The target is the CinA C-terminal domain-containing protein from Micrococcales.

Target sequence: MTLAADLVAELTRRRLTVAVAESLTGGALVSELVSVPGASAVVRGGVVAYQTELKHTLLGVDAELLARHGPVHPDVAASMATGVRDRLAADGHPADIGLATTGVAGPDPQSGHEPGTVFVGLAVPGGVRVVSLSLTGDRQAIRNATVSESLAVLDRWLVETRE

Starting minibinder: DDDDENIPEQLSRILNERIKGMSPEERDRPFEVPYERGGEPRVAVVRVRDDYFEVEIEDGTIVEIPLPEEFRRRQ

Computed backbone of the complex, before any changes:
């Protein structure tokens, strides 16, 4: 059973919903979750805010933050995660969890960051978490690793809060 | 006043150097490190986990920063 399948099962058991905000991963993160039969019970959907301004217009990331620090920044990842919960509200209910990715897949640096610089944002009931990653490999390896690490971030939170 | 608000970047070098001087007993306890945000001095509470620093900043956000490879306990 895949990690995505385990996550969907646990989210279902706990009646928690997740919304996904992506940049460098281009939809691959939400696609991994959606690939699991029964995902529609817990996955609200995803937003690919690939261009910097779309992080503001689609997800509500502060425009001055983006102007000052660019799209690859821990505060941007946190804001994407918190914003996507509200933006993907259904029947007046925000999603419980927001999971966000932003970073540099390469091969060229971006916004002063080397390829493999990635931030994963996780917004949950009670708080926000940001994970700083320094990934290696080519563009596709960085994108694939970001998906895997983002699922692991969510898994760690689910495990920590079981008790 | 226009300090670096990139918390992982600001703290990574400090934490990577700090852990080299810590005993195993010290690593098992939370500790504080200074950082700046918006030109204001702040204090983060840091816990060493198996393969990352768990850094709680002033607004309650948790920032995870990878440990140097020689300190990772994952097998």
């Amino acid at each position: 059973m895949t990690l995505a399948a385990d996550l969907v099962a646990e989210l279902t058991r706990r009646r928690l919903t997740v919304a996904v905000a992506e940049s460098l991963t281009g939809g691959a993160l939400v696609s991994e979750l959606v690939s699991v039969p029964g995902a529609s019970a817990v996955v609200r959907g995803g937003v690919v805010a690939y261009q910097t301004e779309l992080k503001h217009t689609l997800l509500g990331v502060d425009a001055e933050l983006l102007a000052r620090h660019g799209p690859v920044h821990p505060d941007v990842a946190a804001s994407m995660a918190t914003g996507v919960r509200d933006r993907l509200a259904a029947d007046g209910h925000p999603a419980d969890i927001g999971l966000a990715t932003t970073g540099v897949a390469g091969p060229d640096p971006q916004s002063g960051h080397e390829p493999g610089t990635v931030f994963v944002g996780l917004a949950v009931p009670g708080g926000v978490r940001v994970v700083s990653l320094s990934l290696t490999g080519d563009r596709q390896a960085i994108r694939n690793a970001t998906v895997s690490e983002s699922l692991a971030v969510l898994d760690r939170w689910l495990v920590e809060t079981r008790e | 006043d226009d300090d670096d608000e990139n918390i992982p970047e600001q703290l990574s070098r400090i934490l990577n150097e700090r852990i080299k001087g810590m005993s195993p007993e010290e690593r098992d306890r939370p500790f504080e490190v200074p950082y700046e945000r918006g030109g204001e001095p702040r204090v983060a509470v840091v816990r060493v986990r198996d393969d990352y620093f768990e850094v709680e900043i002033e607004d309650g956000t948790i920032v995870e920063i990878p440990l140097p490879e020689e300190f990772r306990r994952r097998q």

Every structure and binding outcome here is a computer prediction, not a measurement.

## Round 1

What happens with isoleucine in place of the binder's Thr61 and aspartate in place of Ile62? The variant scores far below its parent, the starting design. Both positions lie on the binder's fourth strand, where Ile62 makes backbone hydrogen bonds with the target's Val128 and Val130 and rests against Arg129. The variant cannot be placed reliably, so its contacts are unknown. Aspartate is a poor strand former and may disrupt the pairing, though either mutation could be responsible.

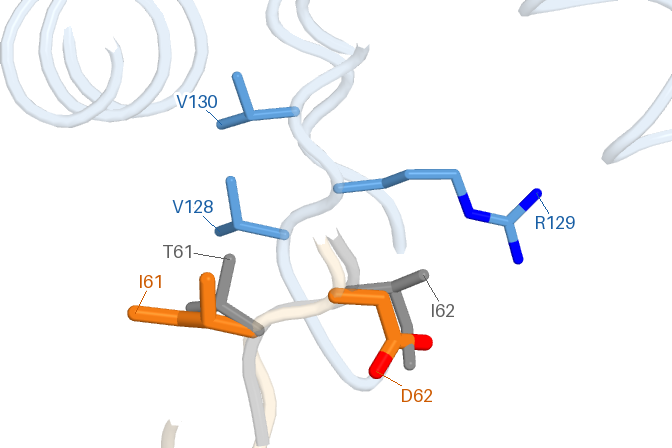
Aspartate in place of Ile62 and isoleucine in place of Thr61, with old side chains gray, new ones orange, and the target's Val128, Arg129 and Val130 blue. Throughout, dashed lines are the polar contacts of just the one model drawn; the text counts only contacts that most of the models share.

## Round 2

How about tyrosine in place of Arg37, valine in place of Ile62 and arginine in place of Glu64? The predicted loss is large, and again no dependable pose emerges. In the parent, Arg37 on the first strand forms a salt bridge with the target's Asp75, while Glu64 bridges to the target's Arg129 and Arg156. An arginine facing those two would probably be repelled.

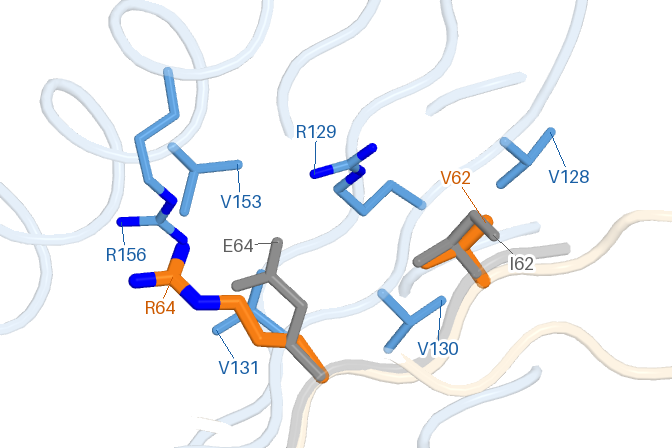
Arginine in place of Glu64 and valine in place of Ile62, laid onto the parent's pose beside target residues including Arg129, Val131 and Arg156.

## Round 3

What does tyrosine in place of Thr61 do alone? The modelled interaction gets stronger. Threonine only grazes the target's Val128 and Val130, whereas the ring packs against both and Ala78, and its hydroxyl hydrogen-bonds to the target's Asp75. The binder's Gly60 also gains a backbone bond to Val128. Tyrosine seems to suit this nonpolar patch with a polar rim, and the variant becomes the parent.

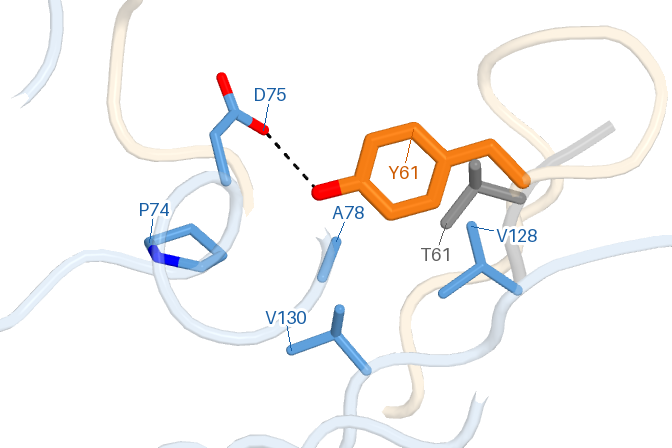
Tyrosine in place of Thr61, with the target's Pro74, Asp75, Ala78, Val128 and Val130.

## Round 4

What follows from histidine in place of Arg37 and serine in place of Glu54? This is expected to be a much weaker binder. Arg37's salt bridge to the target's Asp75 disappears, as does the one from Glu54, on the third strand, to the target's Arg129. Neither replacement keeps a steady contact, and the binder's Glu64 now sits near a like charge, the target's Glu160. The lost bridges are the likely cost.

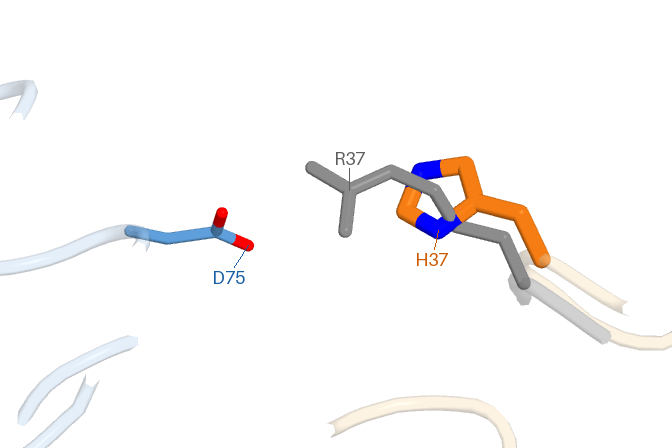
Histidine in place of Arg37, with the target's Asp75.

## Round 5

Does lysine in place of Asp1, at the binder's N-terminus, make a difference? It scores about level with the parent, which is kept. Asp1's salt bridge to the target's Arg68 goes and lysine finds no lasting partner, but the binder's Asp2 takes over the bridge, which may compensate.

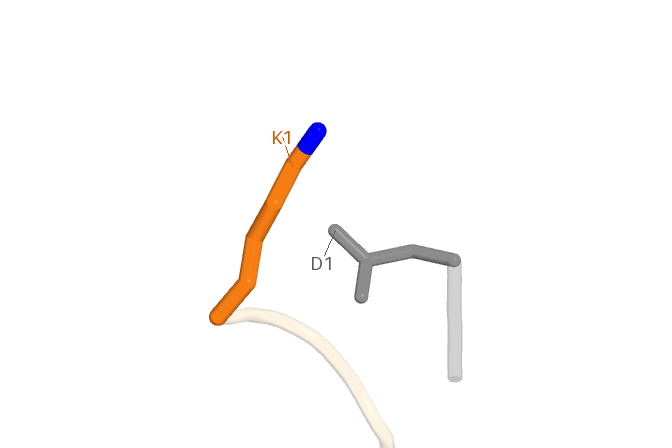
Lysine in place of Asp1, with the parent laid onto the new pose and no target residue near enough to draw.

## Round 6

And alanine in place of Val63, on the fourth strand? The modelled interaction gets much weaker. Both side chains only brush the target's Val130, and the binder's Pro8 loses its packing against the target's Ser132. These contacts hardly explain so large a drop. Valine may help hold the pairing strand in shape better than the small alanine can.

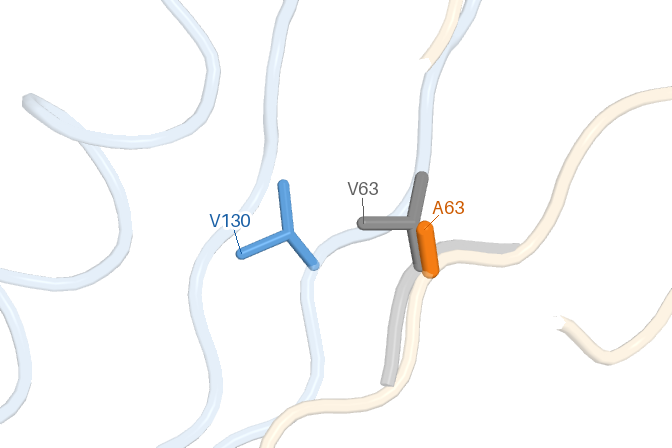
Alanine in place of Val63, with the target's Val130.

## Round 7

How does the binder fare with asparagine in place of Arg37 and isoleucine in place of Val63? It scores far below the parent. Isoleucine, like valine, just skims the target's Val130, while the short, neutral asparagine gives up the salt bridge to the target's Asp75. That points to position 37, without isolating it.

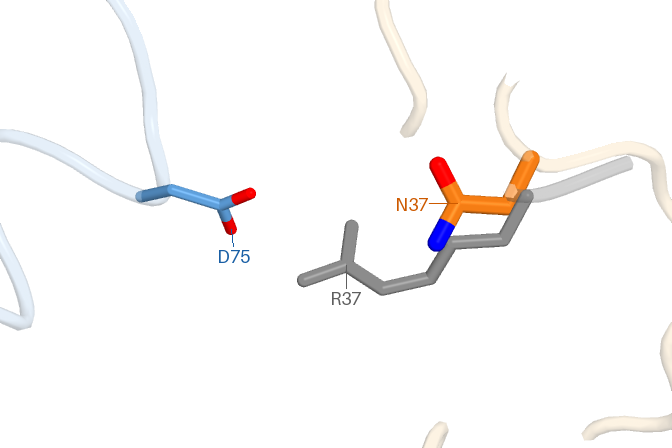
Asparagine in place of Arg37, with the target's Asp75.

## Round 8

What comes of tryptophan in place of Asp3, in the N-terminal loop? The result is a predicted loss. Aspartate has only a glancing contact with the target's Arg68, and tryptophan settles against nothing on the target. The contacts say little here, though trading an acid near arginine for a bulky, unpartnered ring may be unfavorable.

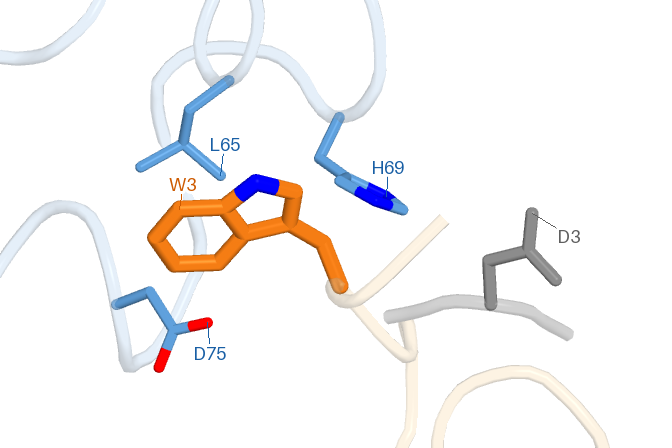
Tryptophan in place of Asp3, with the parent laid onto the new pose beside the target's Leu65, His69 and Asp75.

## Round 9

What if the binder takes isoleucine in place of Asn6, tyrosine in place of Arg37 and leucine in place of Val63? It is expected to be a weaker binder. Position 6 shifts from the target's Pro74 to its His113 and Phe119, Leu63 packs against the target's Val130, and Tyr61 adds packing on the target's Pro74 and Asp75. However, Tyr37 offers Asp75 a hydrogen bond instead of a salt bridge, and Gly60 loses its backbone bond to the target's Val128. These losses may outweigh the added packing.

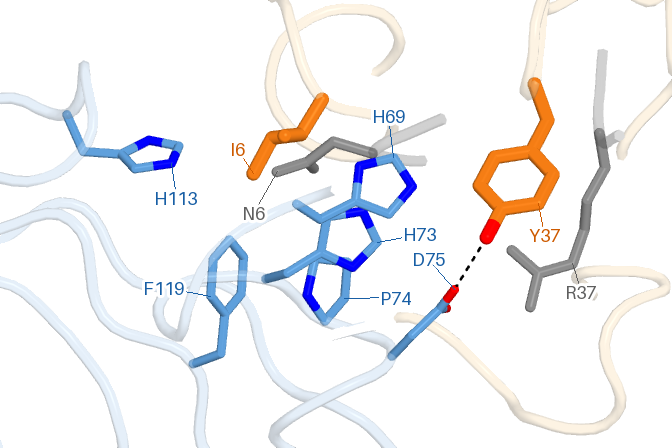
Isoleucine in place of Asn6 and tyrosine in place of Arg37, with target residues including Pro74, Asp75, His113 and Phe119.

## Round 10

Does serine in place of Asp4 matter? The modelled interaction is essentially unchanged, and the parent stays. Asp4 makes hydrogen bonds involving backbone with the target's His69 and His73, but also lies near the target's negative Asp75. Serine keeps none of this, so an attraction and a repulsion may vanish together.

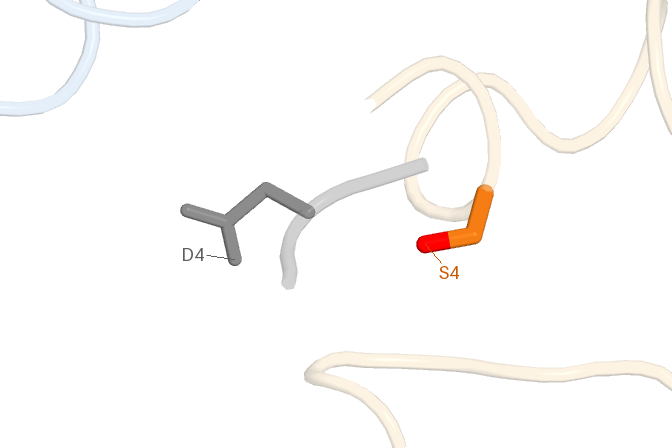
Serine in place of Asp4, with the parent laid onto the new pose and no target residue within drawing range.

## Round 11

What about glutamine in place of Asn6, aspartate in place of Gly38 and leucine in place of Val63? Together they bring a predicted gain, and all are carried forward. Gln6 lies against the target's His73 and His113 rather than Pro74, and Asp38, in a loop, lightly meets the target's His69. Leucine again packs against the target's Val130, which valine only grazed. Tyr61 gains hydrogen bonds to the backbone of the target's Pro74 and Asp75, while Pro8 leaves the target's Ser132. No single mutation can take the credit.

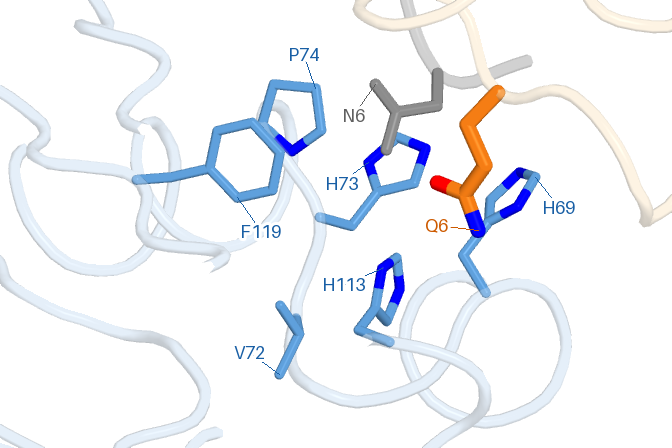
Glutamine in place of Asn6, with target residues including His69, His73, Pro74 and His113.

## Round 12

Where do valine in place of Glu54, leucine in place of Ile62 and alanine in place of Leu63 lead? To a large predicted loss. Leu62 preserves isoleucine's contacts, so suspicion falls on the others. The target's Arg129 loses its salt bridge from Glu54 and its packing from Glu64, and Ala63 scarcely reaches the target's Val130. Alanine there was already costly by itself in round 6.

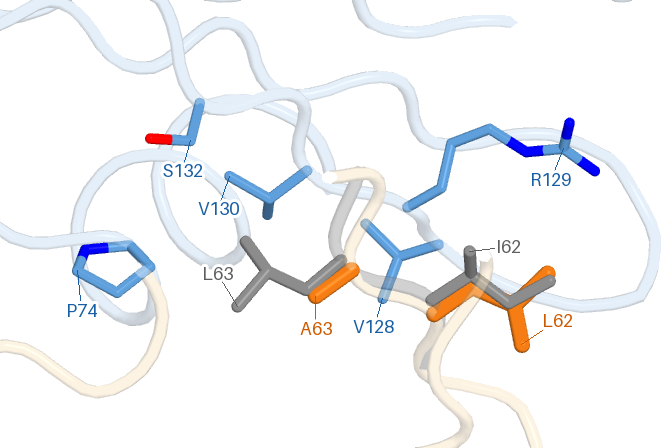
Leucine in place of Ile62 and alanine in place of Leu63, with target residues including Val128, Arg129 and Val130.

## Round 13

What is the effect of isoleucine in place of Val43, glycine in place of Ala44 and glutamine in place of Asp59? The variant scores about the same as the parent and is set aside. These second-strand and loop positions have no steady hold on the target before or after. Shifts elsewhere may cancel: Gln6 and Pro8 gain packing on the target's Phe119 and Ser132, respectively, while Glu64 loses packing on the target's Arg129 and its backbone bond to Ser132.

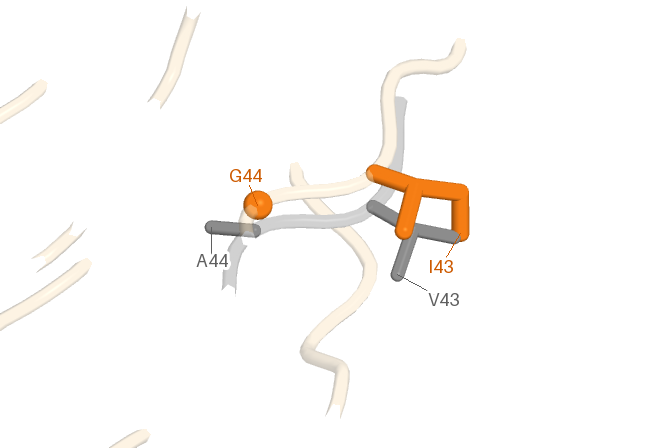
Isoleucine in place of Val43 and glycine in place of Ala44, with no target residue close enough to show.

## Round 14

How do methionine in place of Glu5 and tryptophan in place of Pro8 play out? The design is expected to be a stronger binder and becomes the parent. Proline, in the first helix, touches the target's Pro74 and Phe119, and the broad tryptophan ring extends that to His73 and His113. The binder's Ile7 also meets Pro74, and Asp38 hydrogen-bonds to the target's His69. Position 5 has no consistent contact either way, so tryptophan is the likelier contributor, though it is not tested alone.

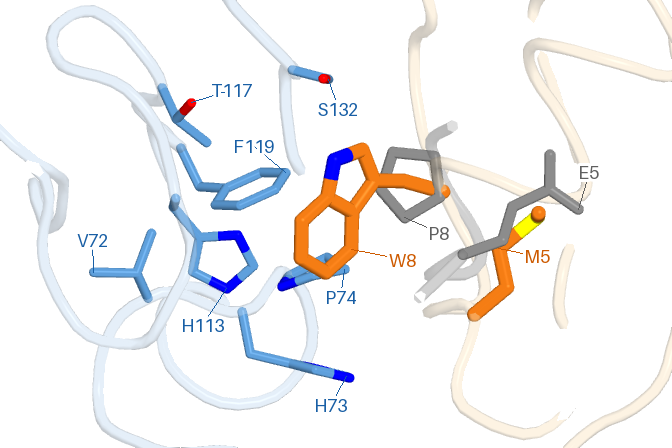
Tryptophan in place of Pro8 and methionine in place of Glu5, with target residues including His73, Pro74, His113 and Phe119.

## Round 15

What happens with threonine in place of Gln6 and tyrosine in place of Arg37? The modelled interaction weakens sharply. In this parent, Gln6 hydrogen-bonds to the target's His69 and His73, whereas the shorter threonine merely rests on His73. Tyrosine again reduces the salt bridge with the target's Asp75 to a hydrogen bond, and Trp8 loses the target's His73 and His113. Each change could contribute.

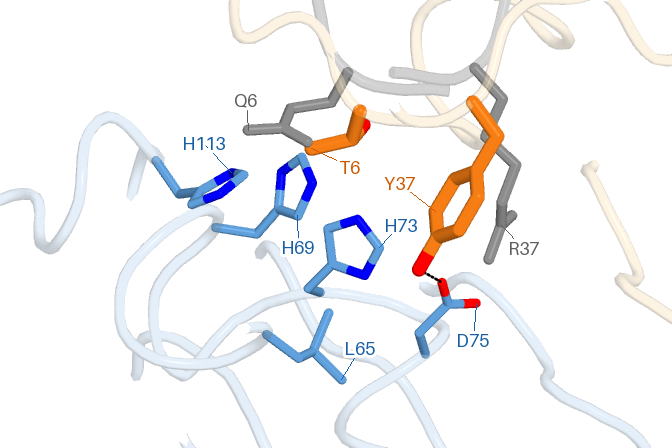
Threonine in place of Gln6 and tyrosine in place of Arg37, with target residues including His69, His73, Asp75 and His113.

## Round 16

And histidine in place of Arg37, tryptophan in place of Gly60 and tyrosine in place of Glu64? This variant scores below the parent. The backbone pairing survives, Trp60 adds packing on the target's Val128, and Tyr52 meets the target's Val131. But His37 only hydrogen-bonds to the target's Asp75, and Tyr64 keeps glutamate's packing without its salt bridges to the target's Arg129 and Arg156. The binder's Glu54 and Ile62 also let go of Arg129. Extra packing apparently cannot repay the lost charge pairs.

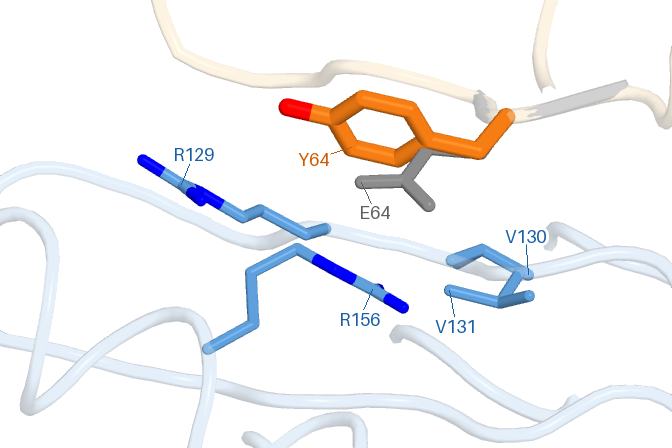
Tyrosine in place of Glu64, with the target's Arg129, Val130, Val131 and Arg156.

## Round 17

What does valine in place of Ile65 change? There is no appreciable predicted gain or loss, so the parent stands. Isoleucine, late in the fourth strand, only grazes the target's Ser132, and losing that touch seems to cost little.

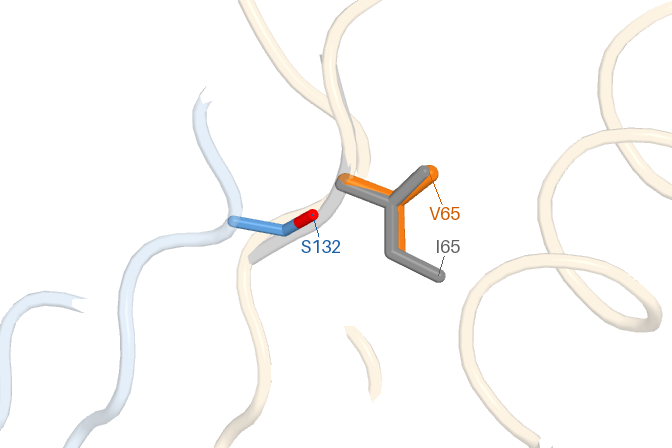
Valine in place of Ile65, with the target's Ser132.

## What the predictions favor

The best design comes from round 14: DDDDMQIWEQLSRILNERIKGMSPEERDRPFEVPYERDGEPRVAVVRVRDDYFEVEIEDGYILEIPLPEEFRRRQ

It carries Met5, Gln6, Trp8, Asp38, Tyr61 and Leu63, scores far above the start, and has a confidently modelled interface.

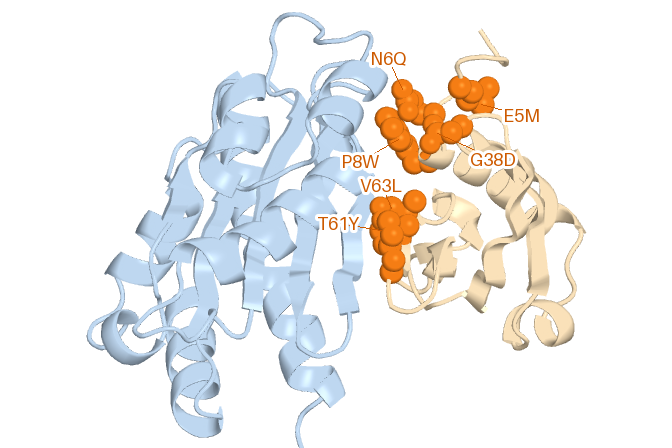
The whole final complex, with the target pale blue, the binder pale orange and side chains that differ from the start as orange spheres.

The predictions favor a binder strand whose backbone, at positions 60, 62 and 64, pairs with the target's Val128, Val130 and Ser132. Along it, they favor tyrosine at 61 to combine packing with hydrogen bonding, and sizeable nonpolar side chains such as Ile62 and Leu63. Beside the strand, the preferred combination has a large aromatic at 8, covering the target's His73, Pro74, His113 and Phe119, and a long polar side chain at 6, reaching the target's His69 and His73.

They also favor matched charges: Arg37 for the target's Asp75, Asp38 for its Arg68, Glu54 for its Arg129, and Glu64 for its Arg129 and Arg156. Every variant replacing Arg37, Glu54 or Glu64 shows a predicted loss, although always alongside other mutations. The predictions argue against alanine at 63, tryptophan at 3 and probably aspartate at 62, and are largely indifferent to the mutations tried at 1, 4, 43, 44, 59 and 65.